Q: A lone phenylalanine sits on a helix in this site, among loops bearing both greasy and charged side chains. The target is a transglutaminase-like domain-containing protein from the Terrabacteria group, possibly just one domain of it, and the design is a 94-residue minibinder.

Target sequence: MTIKDIKTPDDILNFMKENIRYGWLDINDEEHIGNLENIRRLYRTASIEETLEHKLGTCIEQVNLMHYFLDMLGIPNKMFCTRVYEKDDFNDLDAEEHMHCFVLYYQDTKEGKVHQIEHPDWERVDIYHFTSEKEAIEKINAIYEKKADGVARPVTEYPTVIPNQTFKEFNAYINSFDNSKQK

Starting binder: MSEELRKLLEEIVEFRDELEVLWDILDELEEELEKVEGKDSEEAKRLEEEIEKLSEFIRGVMRQYLAVIDEYKEKKAASGDDGDDEEEAEILRR

Structure prediction before any mutation:
Amino acid sequence: MTIKDIKTPDDILNFMKENIRYGWLDINDEEHIGNLENIRRLYRTASIEETLEHKLGTCIEQVNLMHYFLDMLGIPNKMFCTRVYEKDDFNDLDAEEHMHCFVLYYQDTKEGKVHQIEHPDWERVDIYHFTSEKEAIEKINAIYEKKADGVARPVTEYPTVIPNQTFKEFNAYINSFDNSKQK
Amino acid sequence: MSEELRKLLEEIVEFRDELEVLWDILDELEEELEKVEGKDSEEAKRLEEEIEKLSEFIRGVMRQYLAVIDEYKEKKAASGDDGDDEEEAEILRR
Repeated sequence: MTIKDIKTPDDILNFMKENIRYGWLDINDEEHIGNLENIRRLYRTASIEETLEHKLGTCIEQVNLMHYFLDMLGIPNKMFCTRVYEKDDFNDLDAEEHMHCFVLYYQDTKEGKVHQIEHPDWERVDIYHFTSEKEAIEKINAIYEKKADGVARPVTEYPTVIPNQTFKEFNAYINSFDNSKQK
Repeated sequence: MSEELRKLLEEIVEFRDELEVLWDILDELEEELEKVEGKDSEEAKRLEEEIEKLSEFIRGVMRQYLAVIDEYKEKKAASGDDGDDEEEAEILRR
């Protein structure tokens, strides 16, 4: 399937499964596939164009690409990030938390009103359906907490992925959208 | 280091020590479950229930720990005191 063939959210999921692998580009523009060694030190965010050209992304790039396709289809959608403090982090005040990104899209269907496309490199790869955004966020965060034996911070909505950010820069960018007024 | 920062850091150490004990207990329960014959037995169900309750308790403690870490980092940044790193390291080694 090519980009031209994308007509529905199911087509987005199938495109991701067929074409995008889990991996990342580093600060020297080198590809890393199936290997997380040194990712915290060397990672940078990739643009949509780079994600498509190299056919790889972390959850950050894959969520951004799905967001891009949902926009192309005119389907309202939002990107969210949570930071999970895992058991293995507890001895390090400077530990960078593990980031988990997801996209929700909004469409009244028989299955629900709010839907998640899970990225293809996780065993739970599918489209999940919810009755509300609150329900979706609560259930998704609970899944991340159990997977990590950790605690997830409240999710932060963010509007876009800025290319060429390090992990620290992306985390600071996400933190800039934390809004204690949003209840 | 200010007294306020020192107290927060001591709380961090206390939470860290508590979590280490709790995770050791969880590991022991998980090891006991691994030894049980018949995964549908009453003993397996009892251990699974204990593990789940302890896991939820540990997450509650981890949330408190993370909140204290957040407060420490915020107040340390606001103070602008770079001379605290050696004292910080000393307390964390306790």

How do they fit together?

A: Every structure and every verdict on binding here comes from computation, with no measurement behind it. That phenylalanine, target F90, meets R16, E20 and W23 on the binder's helix 1 and Y65 on helix 2. Helix 2 also covers target Y85 and V151 and forms salt bridges from R63 to target E145 and from D70 to target R153. All three binder helices touch target L93. Each variant is compared with the baseline, the best design so far.

Q: What happens with R to I at position 16, in helix 1, and L to Q at position 66, in helix 2?

A: Predicted binding is weaker, so the baseline stays. Binder I16 keeps target F90 and adds N91, but Q66 touches only target R153, where leucine also reached Y85. A polar amide may suit that aromatic neighbour less well, though the swaps cannot be separated.

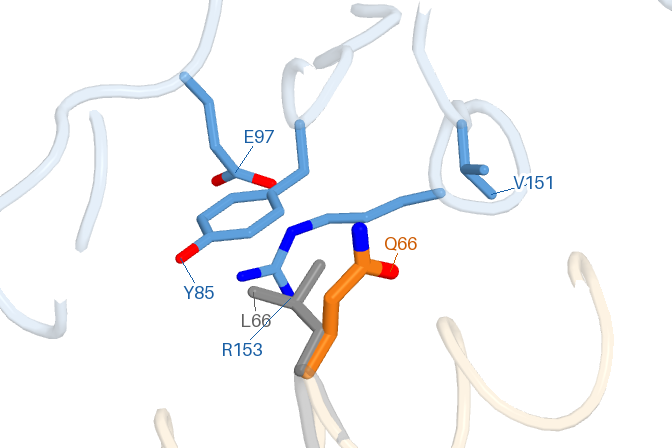
L to Q at position 66 near target Y85, V151 and R153, with the old side chain gray, the new one orange and target residues blue. Only one of the repeated predictions is pictured each time, with dashes for its possible hydrogen bonds; the description keeps to bonds found in a majority of the models.

Q: And L to V at position 9, in helix 1, with R to L at position 59, in helix 2?

A: This variant ranks lower and is dropped. The shorter V9 loses a faint touch on target L93, position 59 moves from target V151 to E145, and binder Y65 leaves target Y85. Leucine offers the acidic E145 no complementary charge, which may contribute.

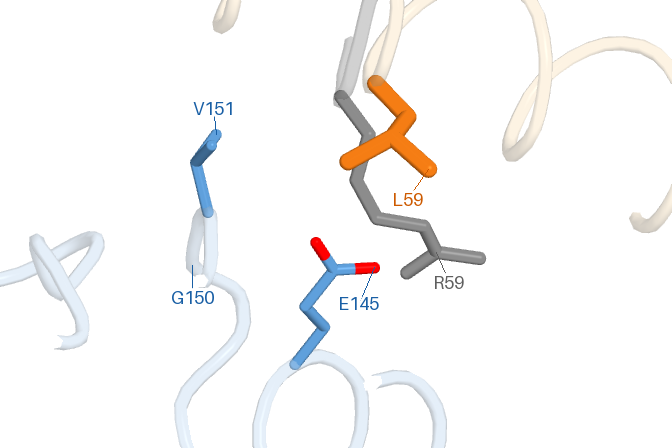
R to L at position 59, with target E145, G150 and V151.

Q: What about E to R at position 20 and E to R at position 88, in helix 3?

A: The ranking is about the same, and neither swap is kept. Binder R20 still lies against target F90 and adds a hydrogen bond to N91, while R88 rests on target L93 and pairs with D94. Binder R59 and K73 lose packing against target V151 and L93 respectively, perhaps cancelling those additions.

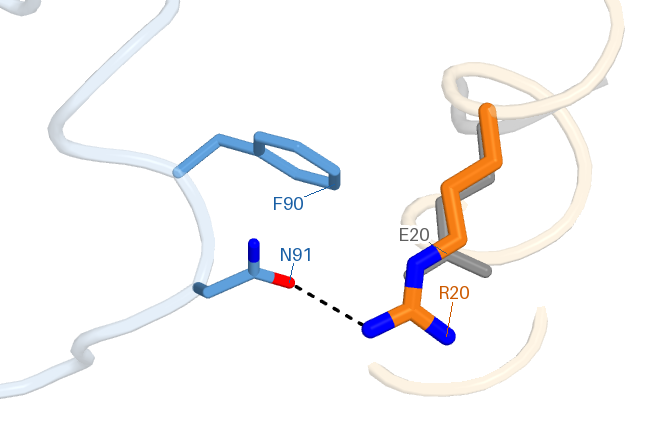
E to R at position 20, beside target F90 and N91.

Q: How does L to T at position 66 fare with E to Y at position 88?

A: It is a large predicted loss and is discarded. No reliable bound arrangement emerges, so there are no new contacts to read. Threonine is smaller and more polar than the leucine that spans target Y85 and R153, but the tyrosine could also be responsible.

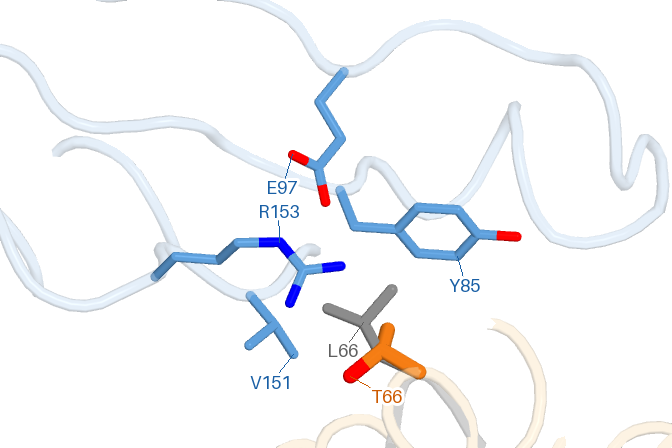
L to T at position 66, with target Y85, V151 and R153.

Q: Suppose helix 2 takes I to V at position 69 and Y to M at position 72?

A: Predicted binding is essentially unchanged, as is the baseline. V69 still meets target L93, while M72 only grazes it and binder I12 and K73 stop packing there. This hydrophobic cluster appears to tolerate some thinning.

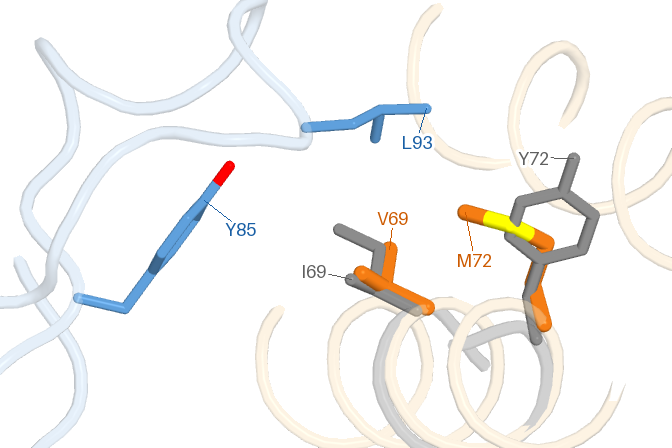
I to V at position 69 and Y to M at position 72, near target Y85 and L93.

Q: What comes of L to K at position 26, in helix 1, and M to Q at position 62, in helix 2?

A: Predicted binding is stronger, and this becomes the baseline. L26 had no lasting contact, whereas K26 forms a salt bridge with target D149. M62 lay against target Y85, G150 and V151; Q62 keeps V151, adds F90 and hydrogen-bonds to the D149 backbone. Binder R16 and E20 leave target F90, and R59 leaves V151. Both swaps give the D149 loop polar partners, a plausible reason for the gain, though neither is isolated.

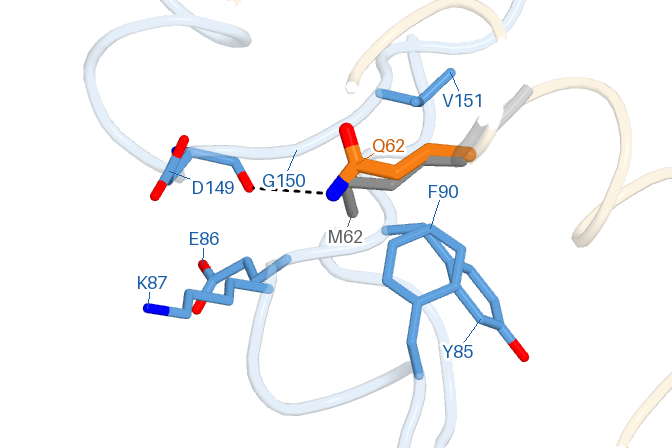
M to Q at position 62, with target Y85, F90, D149, G150 and V151.

Q: What of K to G at position 26 and D to Q at position 70?

A: That ranks far lower and is set aside. Glycine cannot reach target D149, and neutral Q70 only brushes target R153, so both salt bridges vanish. Glycine may also loosen helix 1.

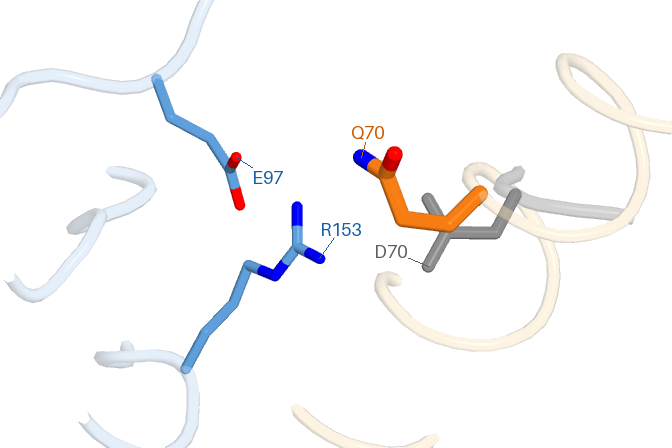
D to Q at position 70, near target E97 and R153.

Q: And D to E at position 70 with K to E at position 73?

A: These swaps are expected to hurt badly and are not adopted. The model finds no dependable placement for the binder. E70 retains the charge that paired with target R153 but is longer, and E73 cannot donate lysine's hydrogen bond to the target L93 backbone. Either might matter.

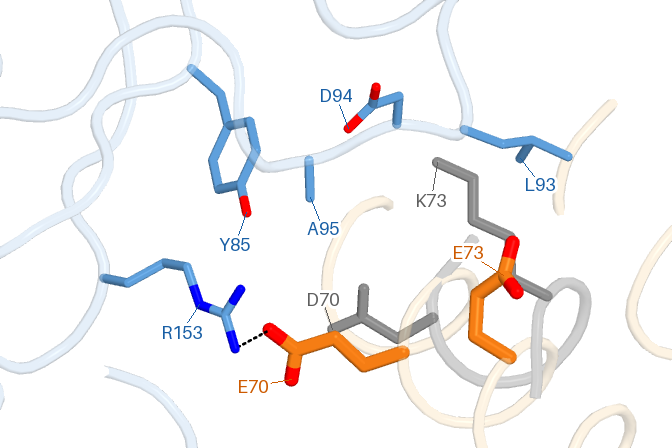
D to E at position 70 and K to E at position 73, with target L93, D94 and R153.

Q: How about R to H at position 59 and Y to A at position 65?

A: The result is a predicted loss, leaving the baseline in place. Binder R59 has a salt bridge to target E145 in the baseline; mostly neutral histidine replaces it with hydrogen bonds to E145 and the G150 backbone. A65 still touches target F90 but loses tyrosine's hydrogen bond to its backbone. Binder Q62 also slides from target V151 to G150.

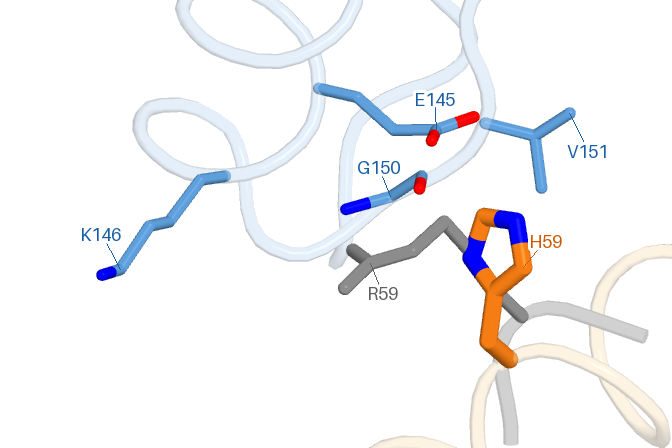
R to H at position 59, with target E145, K146, G150 and V151.

Q: What if Y to A at position 65 comes with L to Y at position 9?

A: The variant ranks about level and is not carried forward. The binder shifts, the larger Y9 settles against target L93 as binder E88 leaves it, and binder L19 joins A65 on target F90. Tyrosine at 65 thus looks dispensable, which points to H59 in the previous loss, although Y9 could be compensating here.

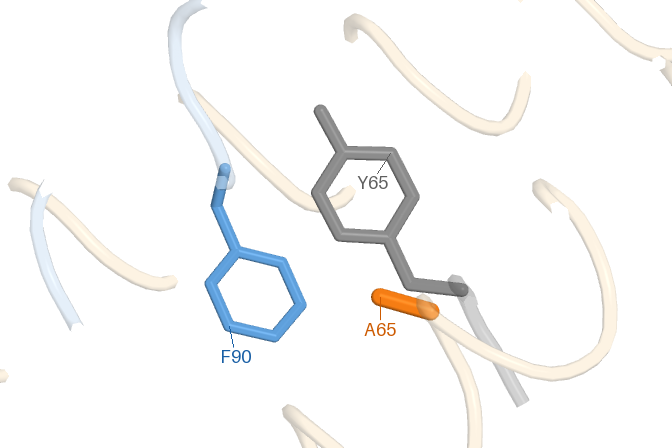
Y to A at position 65, beside target F90.

Q: What follows from R to H at position 16 and R to E at position 63?

A: Predicted binding is much weaker, and both are dropped. No trustworthy complex forms in the model. Binder R16 has no stable contact in the baseline, while R63 pairs with target E145 and lies against V151. Putting an acid opposite E145 is therefore the likelier cause.

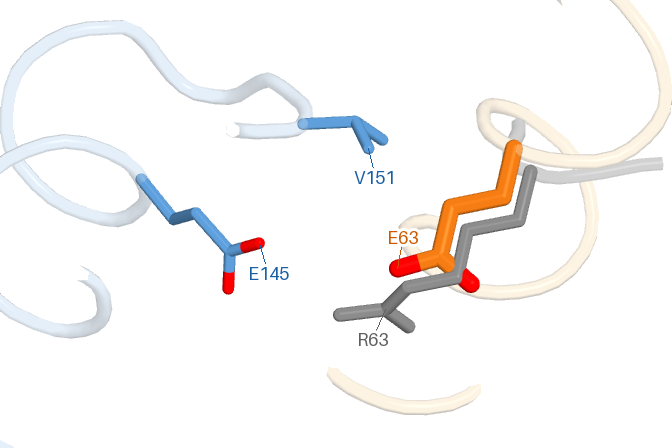
R to E at position 63, laid onto the baseline's pose, with target E145 and V151.

Q: And R to N at position 63 with E to Y at position 88?

A: This ranks far lower, so the baseline holds. Short, neutral N63 reaches neither target E145 nor V151, and Y88 trades packing on target L93 for a hydrogen bond to its backbone. The binder repositions, regaining target F90 through R16 but losing the bridge from K26 to target D149. Losing R63 is a plausible cause, though Y88 also features in an earlier large loss.

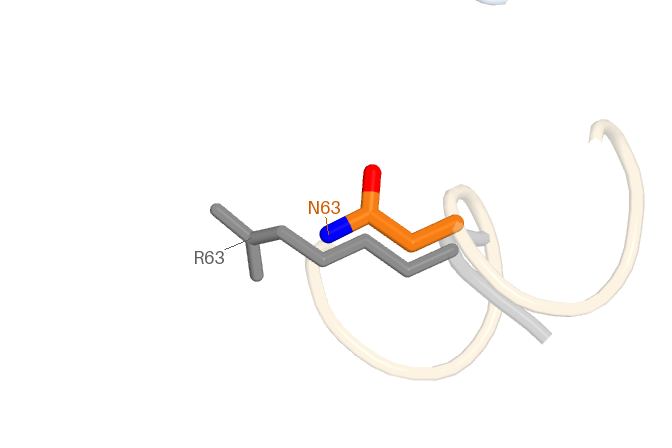
R to N at position 63, with no target residue close enough to be drawn.

Q: What about Y to D at position 65 and K to R at position 76, both in helix 2?

A: This is a large predicted gain and becomes the baseline. K76 made no sustained contact, but R76, with its longer reach and broad charged tip, forms a salt bridge with target D94. D65 still touches target F90, without the backbone hydrogen bond. Binder W23 moves from target F90 to D149, and R59 gains a hydrogen bond to the target E145 backbone. The new bridge is an appealing explanation, but the smaller residue at 65 may also let the helix sit better.

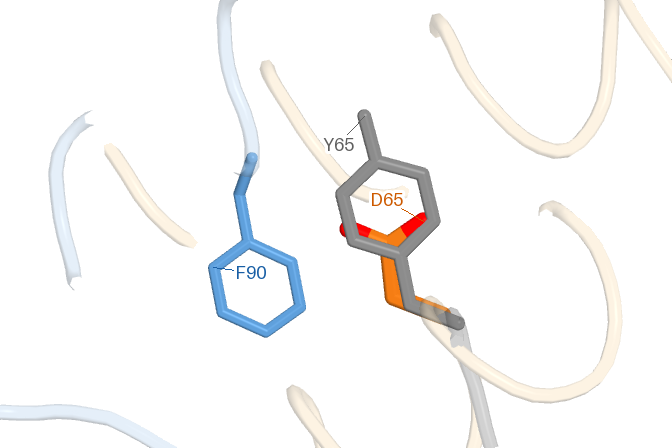
Y to D at position 65, beside target F90.

Q: How do D to A at position 24 and E to R at position 30, in helix 1, fare?

A: Predicted binding hardly moves, so neither is retained. Position 24 has no regular target partner before or after. R30 gains a salt bridge to target D149, perhaps redundant because binder K26 already pairs with it.

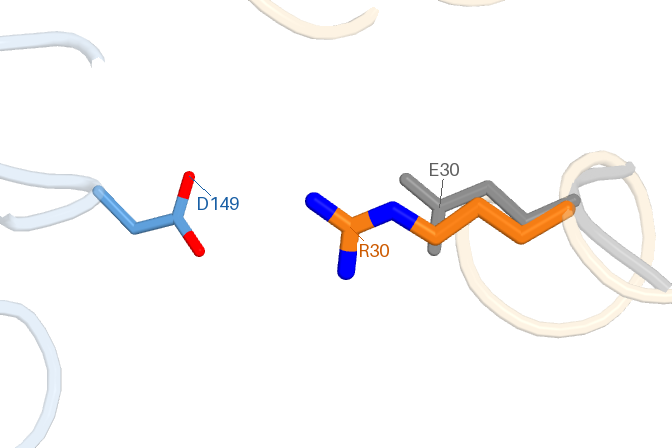
E to R at position 30, with target D149.

Q: And E to L at position 52, in helix 2, with Y to M at position 72?

A: The pair is expected to hurt and is left behind. Leucine forfeits the salt bridge from binder E52 to target K146. M72 stays against target L93, although binder E88 loses it. Since M72 was tolerated in an earlier variant, the missing bridge is the stronger suspect.

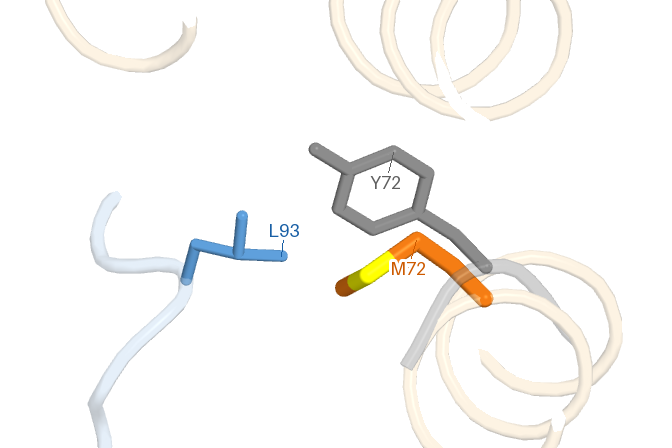
Y to M at position 72, beside target L93.

Q: What happens with R to L at position 59 and Q to V at position 62?

A: Predicted binding is far weaker, and the baseline stands. Neither hydrophobic side chain can reproduce the old polar links: binder R59 to target E145 and G150, and Q62 to the target D149 backbone. The binder shifts, putting L59 on target P154 and V62 on target Y85, while D65 leaves target F90.

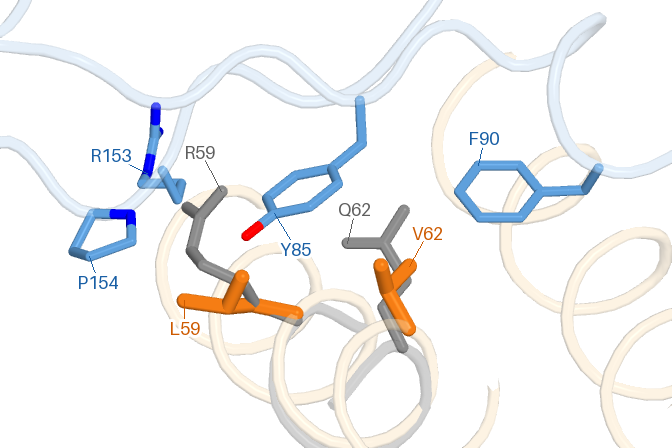
R to L at position 59 and Q to V at position 62, with target Y85, F90, R153 and P154.

Q: And E to R at position 30 with Q to K at position 64, in helix 2?

A: There is no appreciable predicted change, and neither swap is kept. R30 again pairs with target D149, position 64 stays out of steady contact, and binder R59 loses its hydrogen bond to the target E145 backbone.

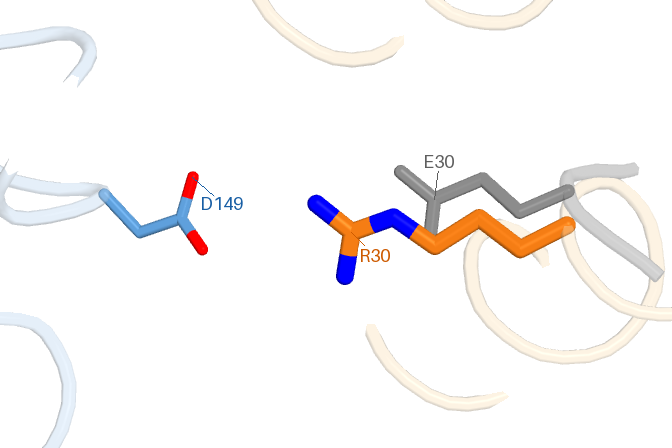
E to R at position 30, near target D149.

Q: Which design is best overall?

A: The one carrying K26, Q62, D65 and R76. It ranks far higher than the start, and its interface is modelled with confidence.

Final binder: MSEELRKLLEEIVEFRDELEVLWDIKDELEEELEKVEGKDSEEAKRLEEEIEKLSEFIRGVQRQDLAVIDEYKEKRAASGDDGDDEEEAEILRR

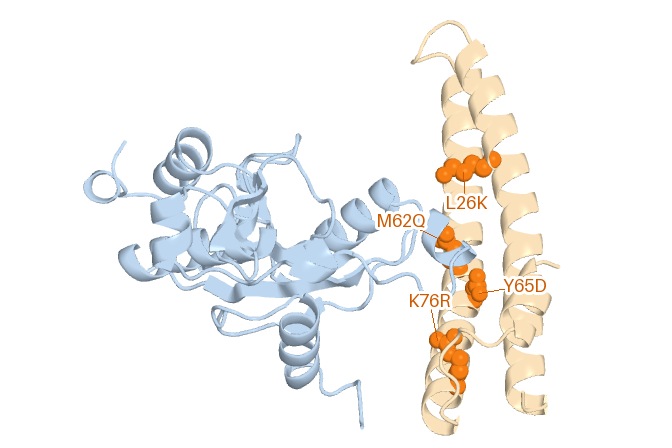
The final complex, with the target pale blue, the binder pale orange and side chains that differ from the start as orange spheres.

Q: What does this target want from a binder?

A: The predictions favor matched charges around a modest hydrophobic contact, mostly along helix 2, though paired swaps leave individual credit uncertain. They favor long, positive side chains at binder 59 and 63 for target E145, at 26 for D149 and at 76 for D94, with acids at 52 for target K146 and 70 for R153. Binder Q62 and K73 supply hydrogen bonds to the target backbone. Leucine at 66 suits target Y85 and V151, a small residue at 65 suffices beside target F90, and the packing around target L93 allows some variation.

They disfavor removing or reversing those charges, polar residues at 66, hydrophobic replacements at 59 and 62 together, and possibly tyrosine at 88. An extra salt bridge to the already paired target D149 brings no predicted benefit.